# Reading a Binder for an Ead/Ea22-like Protein, Mutation by Mutation

The target is an ead/Ea22-like family protein from the Enterobacter cloacae complex.

Target sequence: MSSIDKQALREAALEADEALQIMKSDIEANPGHVDSINAFYSLLSPKSVLALLDELEAVQTVSAARLVAIDTTHKMFQRERDRAEKAEKRVAELEVLARGVKQFSEFQICHYGATEDYAKGYIDCQNNYNKVLFAAAGKGE

Starting binder, the first template: SMSEEEAVKALTAILRKFAADLREATEKYRQAKSGKEQDQIVERIFQIGRDFANSLSEVGRALQ

Structure prediction before any mutation:
Amino acid sequence: MSSIDKQALREAALEADEALQIMKSDIEANPGHVDSINAFYSLLSPKSVLALLDELEAVQTVSAARLVAIDTTHKMFQRERDRAEKAEKRVAELEVLARGVKQFSEFQICHYGATEDYAKGYIDCQNNYNKVLFAAAGKGE
Amino acid sequence: SMSEEEAVKALTAILRKFAADLREATEKYRQAKSGKEQDQIVERIFQIGRDFANSLSEVGRALQ
């Protein structure tokens, strides 16, 4: 709602109230008419429209603040959800890789690769592989 | 349902019509030459007020 539209409404309400006051003043010369008009118009005032506008603006200000708070909260929640999903994905990737390494446990190495040199080379490869994986996982902070 | 912008413009128009009608009636009251003419203009002034109140109520209902 533009400030020009609100200003026009305030000006119109003040103009209407002025017209009402002039009418009451001009009719004061006849007390019977003045009493009737005052009784009716005591419950009806152009200035009450200004009070309603002030109330509407107050409600809109609270609504706007609530919408901003809701939007901010949703964005914070989305960031935390995205962070959690990335962390879960990293844990899942590490679990898959760790399970792959465990498929070549010490028992399986000894079973398939009888020589001391072969077993040592295999274990060194596993250790280097794990170093690369944990380094890559740490870079995703 | 009526938007807030539409409501503000409608209220502005209602207030301006009220002011114009009331100014016209007040001028006619000052120019009236008999009590009967004055009574007729007073009835017009009441009707102007009723029309104003009804128009405000229509805007209020349209906002809901």
């Amino acid at each position: 709602m533009s400030s020009i539209d609100k200003q026009a409404l305030r000006e119109a309400a003040l103009e209407a109230d002025e017209a009402l006051q002039i009418m009451k003043s001009d009719i004061e010369a006849n007390p019977g008419h003045v009493d009737s008009i005052n009784a009716f118009y005591s419950l009806l005032s152009p200035k009450s429209v200004l009070a309603l506008l002030d109330e509407l603006e107050a409600v809109q200000t609270v609504s706007a603040a609530r919408l901003v708070a809701i939007d901010t909260t949703h964005k914070m929640f989305q960031r935390e959800r995205d962070r959690a999903e990335k962390a879960e994905k990293r844990v899942a990737e590490l679990e898959v890789l760790a399970r792959g390494v465990k498929q070549f446990s010490e028992f399986q190495i000894c079973h398939y690769g009888a020589t001391e040199d072969y077993a040592k080379g295999y274990i060194d490869c596993q250790n280097n592989y794990n170093k690369v994986l944990f380094a890559a996982a740490g870079k995703g902070e | 349902s009526m938007s807030e912008e539409e409501a503000v413009k409608a209220l502005t128009a209602i207030l301006r019509k009220f002011a114009a009608d009331l100014r016209e009636a007040t001028e006619k009251y000052r120019q009236a030459k008999s009590g009967k003419e004055q009574d007729q203009i007073v009835e017009r002034i009441f009707q102007i007020g009723r029309d104003f109140a009804n128009s405000l109520s229509e805007v209020g209902r349209a906002l809901q």

The structures and binding outcomes below all come from computer prediction; none was measured in a laboratory.

## The V49 end and the inner face of helix 1

L56 lies in helix 2 of the binder, where it packs against target V49. The first design shortens it with L56V. Claim: the L56V variant and the template bind the target about equally. True or false?

Prediction: True, about equally. V56 no longer holds a lasting contact with the target. The likely reading is that L56 adds little here, since losing its contact costs almost nothing. The template stays as it was.

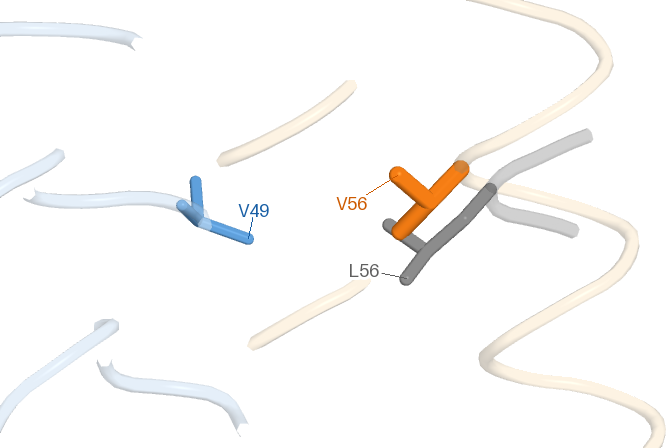
Close-up of L56V near target V49, with the old side chain in gray, the new one in orange and the target's residues in blue. Only one of the repeated predictions is pictured each time, with dashes for its possible hydrogen bonds; some don't hold up in repeat predictions, and the text doesn't count them.

The next design makes three mutations in helix 1: L11M, F18I and A19W. In the template, L11 only grazes target L9, F18 packs on target A16, Y41 and P46, and A19 rests on target A16. How do L11M, F18I and A19W together alter the way the binder recognises the target?

Prediction: Recognition worsens, by a large margin. The model finds no reliable placement for this variant, so its contacts can't be read. One possible reason is bulk, as tryptophan is far larger than alanine, but the three mutations can't be separated. The template is kept.

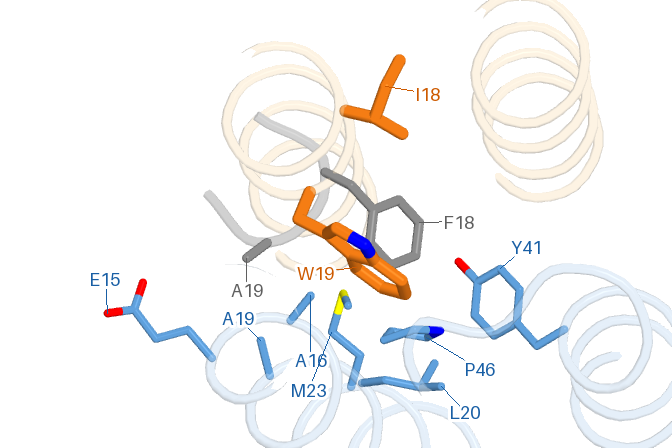
Close-up of A19W and F18I, with target residues E15, A16, A19, L20, M23, Y41 and P46.

V8, in helix 1, packs on target M1, D5 and L9. V42, in helix 2, packs on target H33 and I37. The next design carries V8R and V42T. Does the pair help or hurt?

Prediction: Hurts. R8 now lies against target K6 and L9, while T42 keeps its packing and adds a hydrogen bond to target H33. Binder Y29 loses its own hydrogen bond to H33. Placing arginine beside a lysine probably doesn't help, as both carry positive charge, though V42T may share the blame. The template stands.

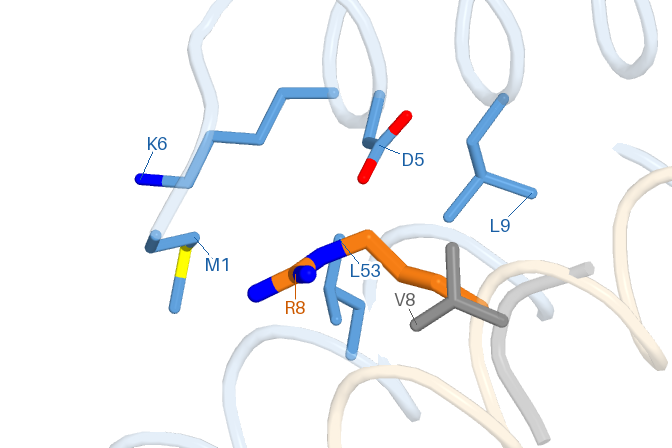
Close-up of V8R, with target residues M1, D5, K6, L9 and L53.

Further along helix 1, L22 packs on target A19, L20 and M23, and Y29 packs on target I27 and H33 with a hydrogen bond to H33. The mutations are L22W and Y29T. Claim: the L22W, Y29T variant and the template bind the target about equally. True or false?

Prediction: False; the variant binds far worse. Again no trustworthy placement emerges, so there are no new contacts to compare. The pair swaps a medium side chain for a very large one and an aromatic ring for a small polar group; either could be at fault. The template is unchanged.

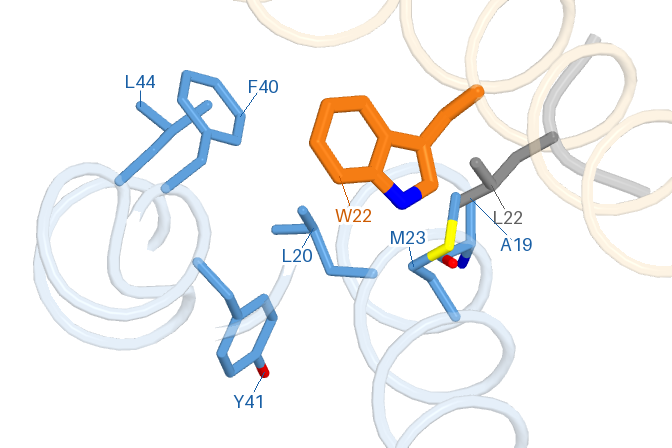
Close-up of L22W, with target residues A19, L20, M23, F40, Y41 and L44.

## The start of helix 1, the D26 region and position 52

E4 sits at the start of helix 1 and hydrogen-bonds to target Q60. Its neighbour E5 lies close to target D5, which has the same negative charge. The single mutation is E4P. How does E4P alter the way the binder recognises the target?

Prediction: Recognition improves. P4 packs on Q60 in place of the hydrogen bond. Nearby, E5 moves out of D5's company and packs on target M1, L11 reaches target V49, and L63 reaches target L56. Relief of the clash between like charges may explain the gain. E4P is carried forward into the new template.

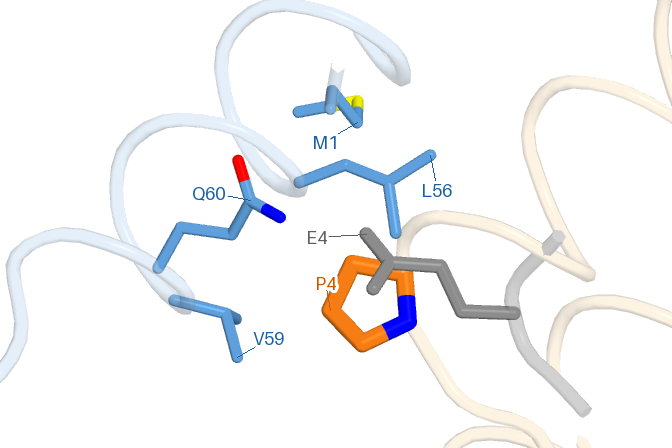
Close-up of E4P, with target residues M1, L56, V59 and Q60.

The next design returns to L22 and Y29, which have the same partners as before, and makes both lysine: L22K and Y29K. Do they help or hurt?

Prediction: Hurts. Both lysines form salt bridges with target D26, and K22 still packs on target A19 and M23, now with I22. The binder shifts, however: F18 gains target A19, L20 and M23 but leaves Y41, and the contacts of E5 with M1 and L11 with V49 disappear. The new charge pairs probably don't repay the lost greasy and aromatic surface. The E4P template remains.

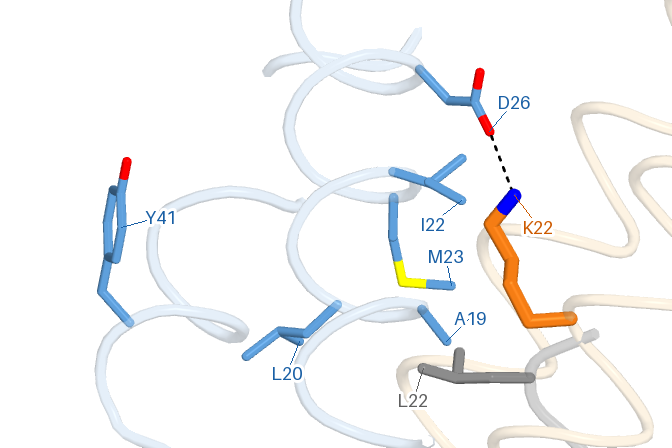
Close-up of L22K, with target residues A19, L20, I22, M23, D26 and Y41.

F52, in helix 2, packs on target L44. F52Y adds only a hydroxyl group to the ring. Claim: the F52Y variant and the template bind the target about equally. True or false?

Prediction: False; the variant binds worse. Y52 still packs on L44, but elsewhere E5 loses M1, L11 loses V49 and L15 loses P46. A likely reason is that a polar hydroxyl suits this oily neighbourhood less well than a plain ring. The template is kept.

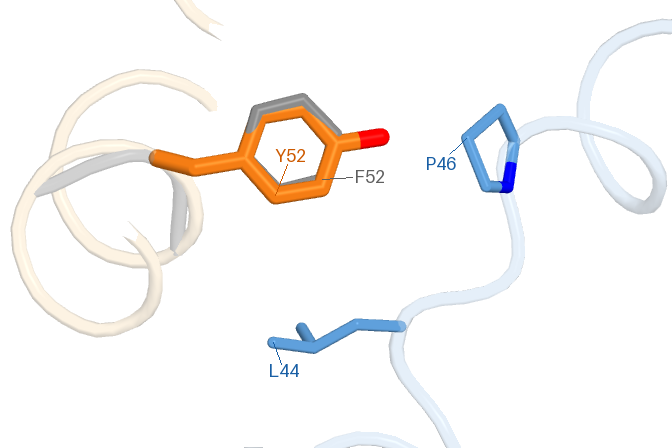
Close-up of F52Y, the old binder laid onto the new pose, with target residues L44 and P46.

## The A16 and F40 surfaces

A19, in helix 1, packs on target A16. F46, in helix 2, packs on target S36, I37 and F40. The next design combines A19R and F46I. How does the pair alter the way the binder recognises the target?

Prediction: Recognition improves. R19 packs on target E15 as well as A16, while I46 keeps only S36. Q38 gains target H33, L15 leaves A16, and R23 gives up its hydrogen bond to the backbone of E15. Positive arginine near negative E15 is a plausible benefit, but the pair was tested only together. Both mutations enter the new template.

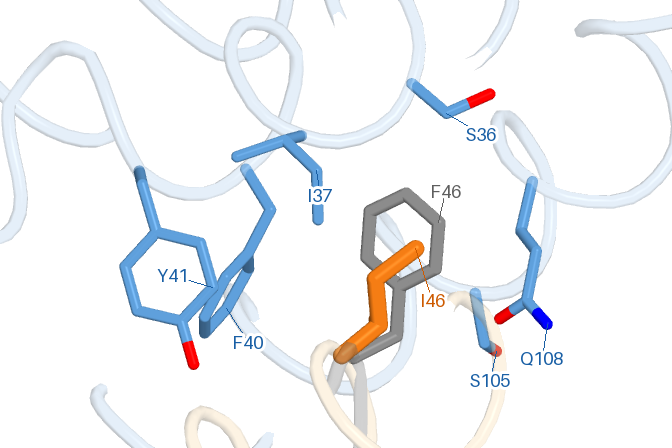
Close-up of F46I, the old binder laid onto the new pose, with target residues S36, I37, F40, Y41, S105 and Q108.

T12, in helix 1, packs on target A8 and L9. G49, in helix 2, uses its backbone to hydrogen-bond with target Y41. The mutations are T12Y and G49I. Do they help or hurt?

Prediction: Hurts, badly. The model can't place this variant with confidence, so its contacts stay unknown. Both replacements are much bulkier than the originals, and crowding at either site could be responsible. The template holds.

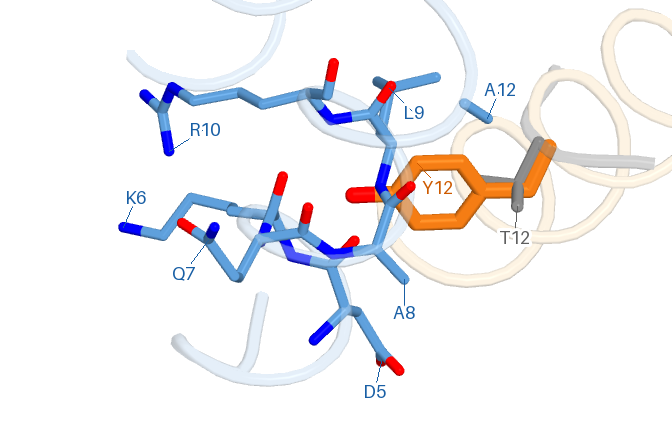
Close-up of T12Y, the variant laid onto the earlier design's pose, with target residues D5, K6, Q7, A8, L9, R10 and A12.

In helix 2, E43 has no lasting contact with the target, and I46 packs on target S36. The next design carries E43Q and I46Y. Claim: the E43Q, I46Y variant and the template bind the target about equally. True or false?

Prediction: False; the variant binds worse. Yet Y46 touches more of the target, packing on S36, I37 and F40 and hydrogen-bonding to S36, and Y29 gains a hydrogen bond to target N30. Q43 still touches nothing steadily. The contacts don't explain this result. The template stays.

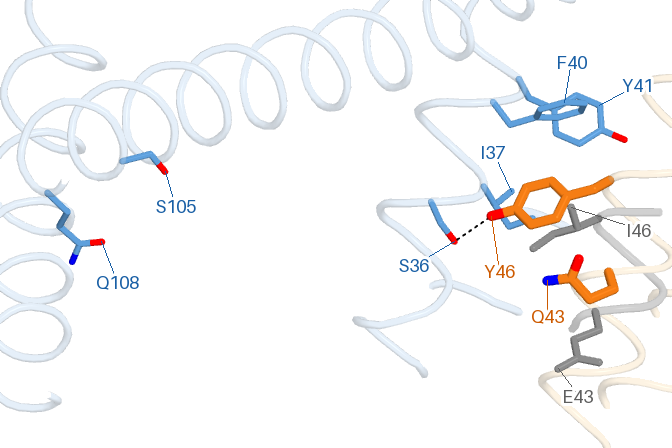
Close-up of I46Y and E43Q, with target residues S36, I37, F40, Y41, S105 and Q108.

L22 still packs on target A19, L20 and M23, while S57, in helix 2, has no steady partner. The mutations are L22R and S57A. How do they alter the way the binder recognises the target?

Prediction: Recognition worsens, by a large margin. No dependable placement is found, so the new contacts are unknown. Putting a charged arginine where leucine met oily residues is the likelier problem, though S57A came with it. The template is retained.

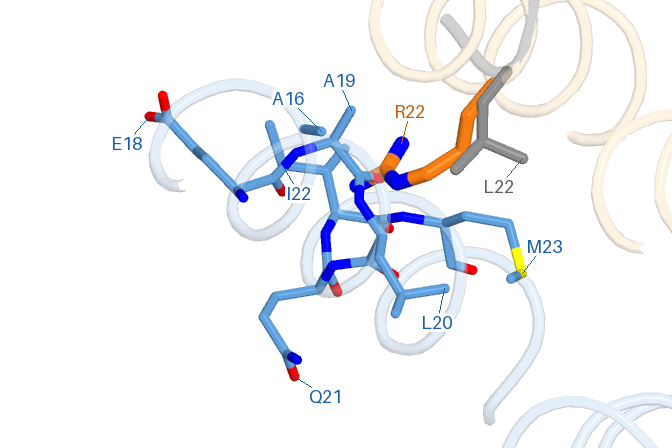
Close-up of L22R, the variant laid onto the earlier design's pose, with target residues A16, E18, A19, L20, Q21, I22 and M23.

R19 packs on target E15 and A16; Q64, in the tail after helix 2, makes no steady contact. The next design has R19P and Q64N. Does the pair help or hurt?

Prediction: Hurts, badly. P19 keeps A16 but loses E15. L15 gains target L9 and I46 gains target I37, without rescuing the design. Proline fits poorly in the middle of a helix, which probably matters here, while N64 touches nothing, as Q64 did. The template is unchanged.

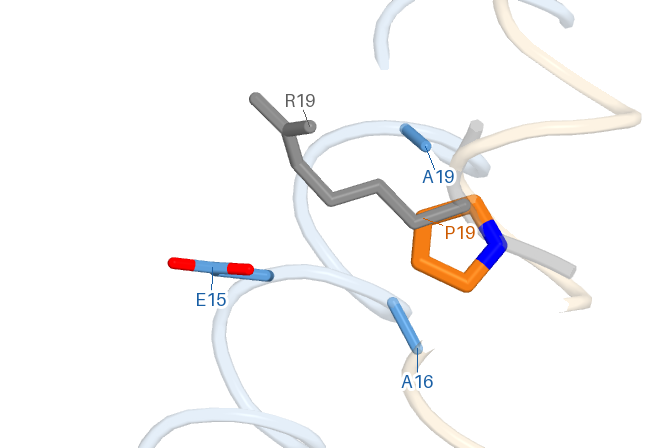
Close-up of R19P, with target residues E15, A16 and A19.

## Position 50 and the pocket around V49

R50, in helix 2, packs on target F40. R50I removes its charge. Claim: the R50I variant and the template bind the target about equally. True or false?

Prediction: True, about equally. I50 still packs on F40, so the charge itself seems to matter little here. The template keeps R50.

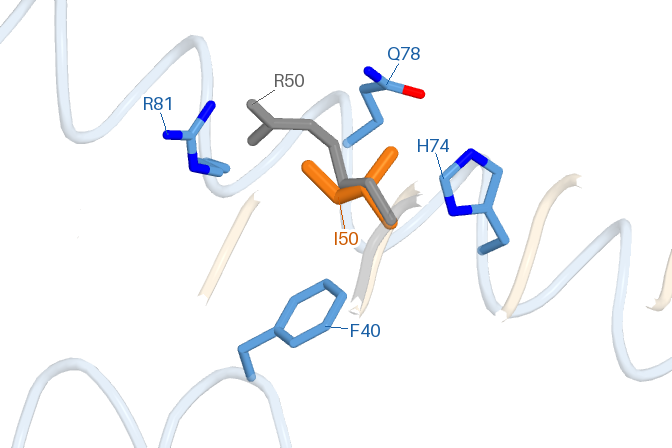
Close-up of R50I, the old binder laid onto the new pose, with target residues F40, H74, Q78 and R81.

In helix 1, V8 packs on target M1, D5 and L9, and L15 packs on target A12, A13, P46 and V49. R50 still meets F40. The mutations are V8I, L15W and R50W. How do they alter the way the binder recognises the target?

Prediction: Recognition worsens, by a large margin. I8 and W50 keep the old partners, and W15 adds A16. But the binder shifts, taking L11 off V49 and F18 off A16 and P46. Tryptophan's size at position 15 may force that shift, though the trio can't be separated. The template stays.

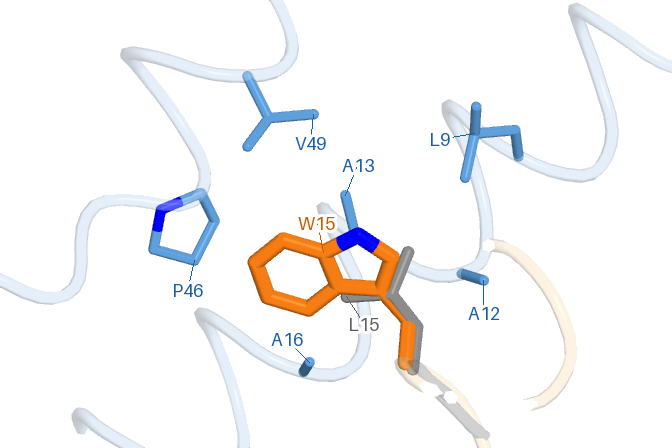
Close-up of L15W, the old binder laid onto the new pose, with target residues L9, A12, A13, A16, P46 and V49.

L15 has the same partners as before. S57 and G60, both in helix 2, have no steady contact. The next design carries L15F, S57I and G60L. Does the trio help or hurt?

Prediction: Helps. F15 keeps its old partners and adds target L9 and A16. L60 grazes target L53 and L56, and I57 remains without a partner. F52 gains V49, and L11 trades V49 for L53, while T12 leaves A8 and R23 leaves A19. The larger oily ring of F15 probably fills the pocket better, though the others may contribute. All three mutations join the template.

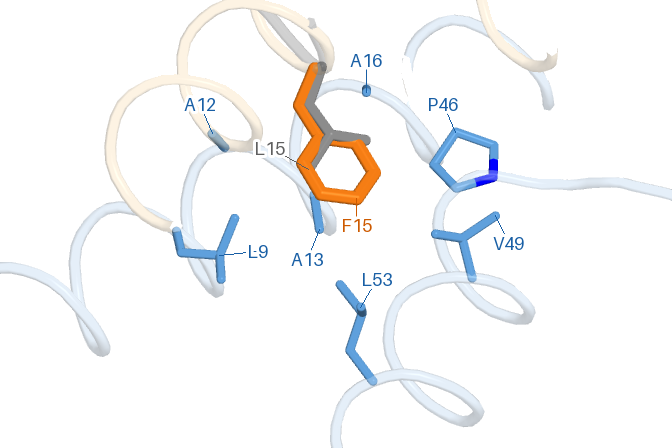
Close-up of L15F, with target residues L9, A12, A13, A16, P46, V49 and L53.

F15 packs on target L9, A12, A13, A16, P46 and V49; R19 packs on E15 and A16; D39, in helix 2, hydrogen-bonds to target H33. The mutations are F15L, R19M and D39N. Claim: this variant and the template bind the target about equally. True or false?

Prediction: False; the variant binds worse. L15 loses L9 and A16, while M19 and N39 keep their partners. L11 leaves L53 and F52 leaves V49, despite new contacts from P4, E5 and A7. The smaller side chain at position 15 is a likely cause, but lost charge at 19 or 39 could add to it. The template is kept.

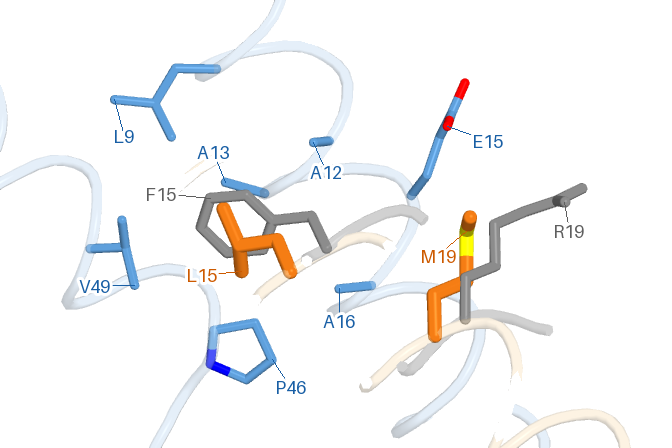
Close-up of F15L and R19M, with target residues L9, A12, A13, E15, A16, P46 and V49.

All in helix 1, E5 packs on target M1 and hydrogen-bonds to its backbone, L11 packs on target L53, and R23 only grazes target A19. The mutations are E5Q, L11V and R23I. How do they alter the way the binder recognises the target?

Prediction: Recognition is unchanged, or nearly so. Q5 merely grazes M1, V11 swaps L53 for L9, and I23 sits much as R23 did. These edge contacts seem to carry little weight, although gains and losses within the trio could cancel. The template is not replaced.

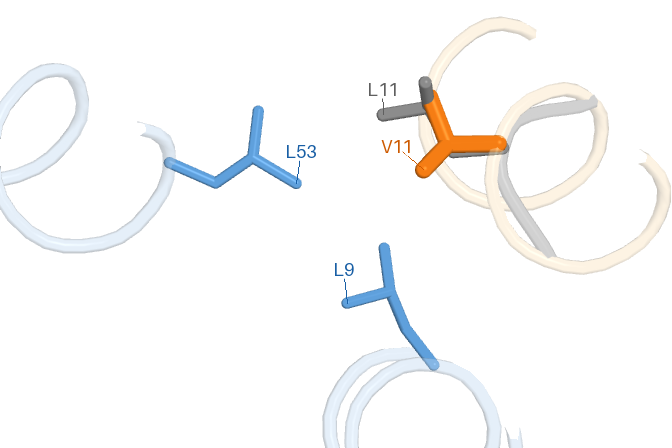
Close-up of L11V, with target residues L9 and L53.

The best design overall is therefore the one carrying E4P, A19R, F46I, L15F, S57I and G60L, predicted to bind far better than the starting binder.

Final sequence: SMSPEEAVKALTAIFRKFRADLREATEKYRQAKSGKEQDQIVERIIQIGRDFANSLIEVLRALQ

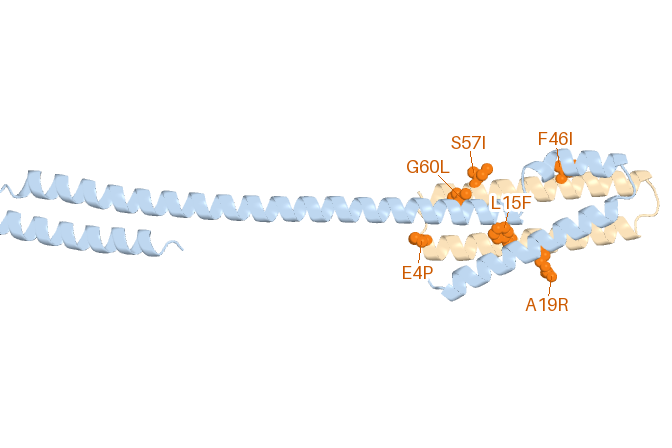
The whole final complex, with the target in pale blue, the binder in pale orange and the side chains that differ from the start as orange spheres.

## What this target wants from a binder

The predictions favor an oily helix 1 face. Position 15 does best with phenylalanine against target A12, A13, A16, P46 and V49; leucine and tryptophan both did worse there, though always alongside other mutations. Position 22 favors leucine: tryptophan, lysine and arginine all came out worse, each with a companion mutation. Keeping Y29 against target I27 and H33 also looks sensible, on similarly shared evidence.

In helix 2, position 52 favors plain phenylalanine, since tyrosine alone was worse. Isoleucine at 46 is favored over tyrosine, for reasons the contacts don't reveal. Positions 50 and 56 tolerate a change to another oily side chain.

At the edges, proline at position 4 helped on its own. Arginine at 19, near target E15, is favored over proline and probably over methionine. What to avoid, the predictions suggest, is charge at position 22, proline within helix 1 and, more tentatively, added bulk at positions 12 and 49. A new hydrogen bond or salt bridge is not enough by itself: several variants gained one and were still predicted to bind worse.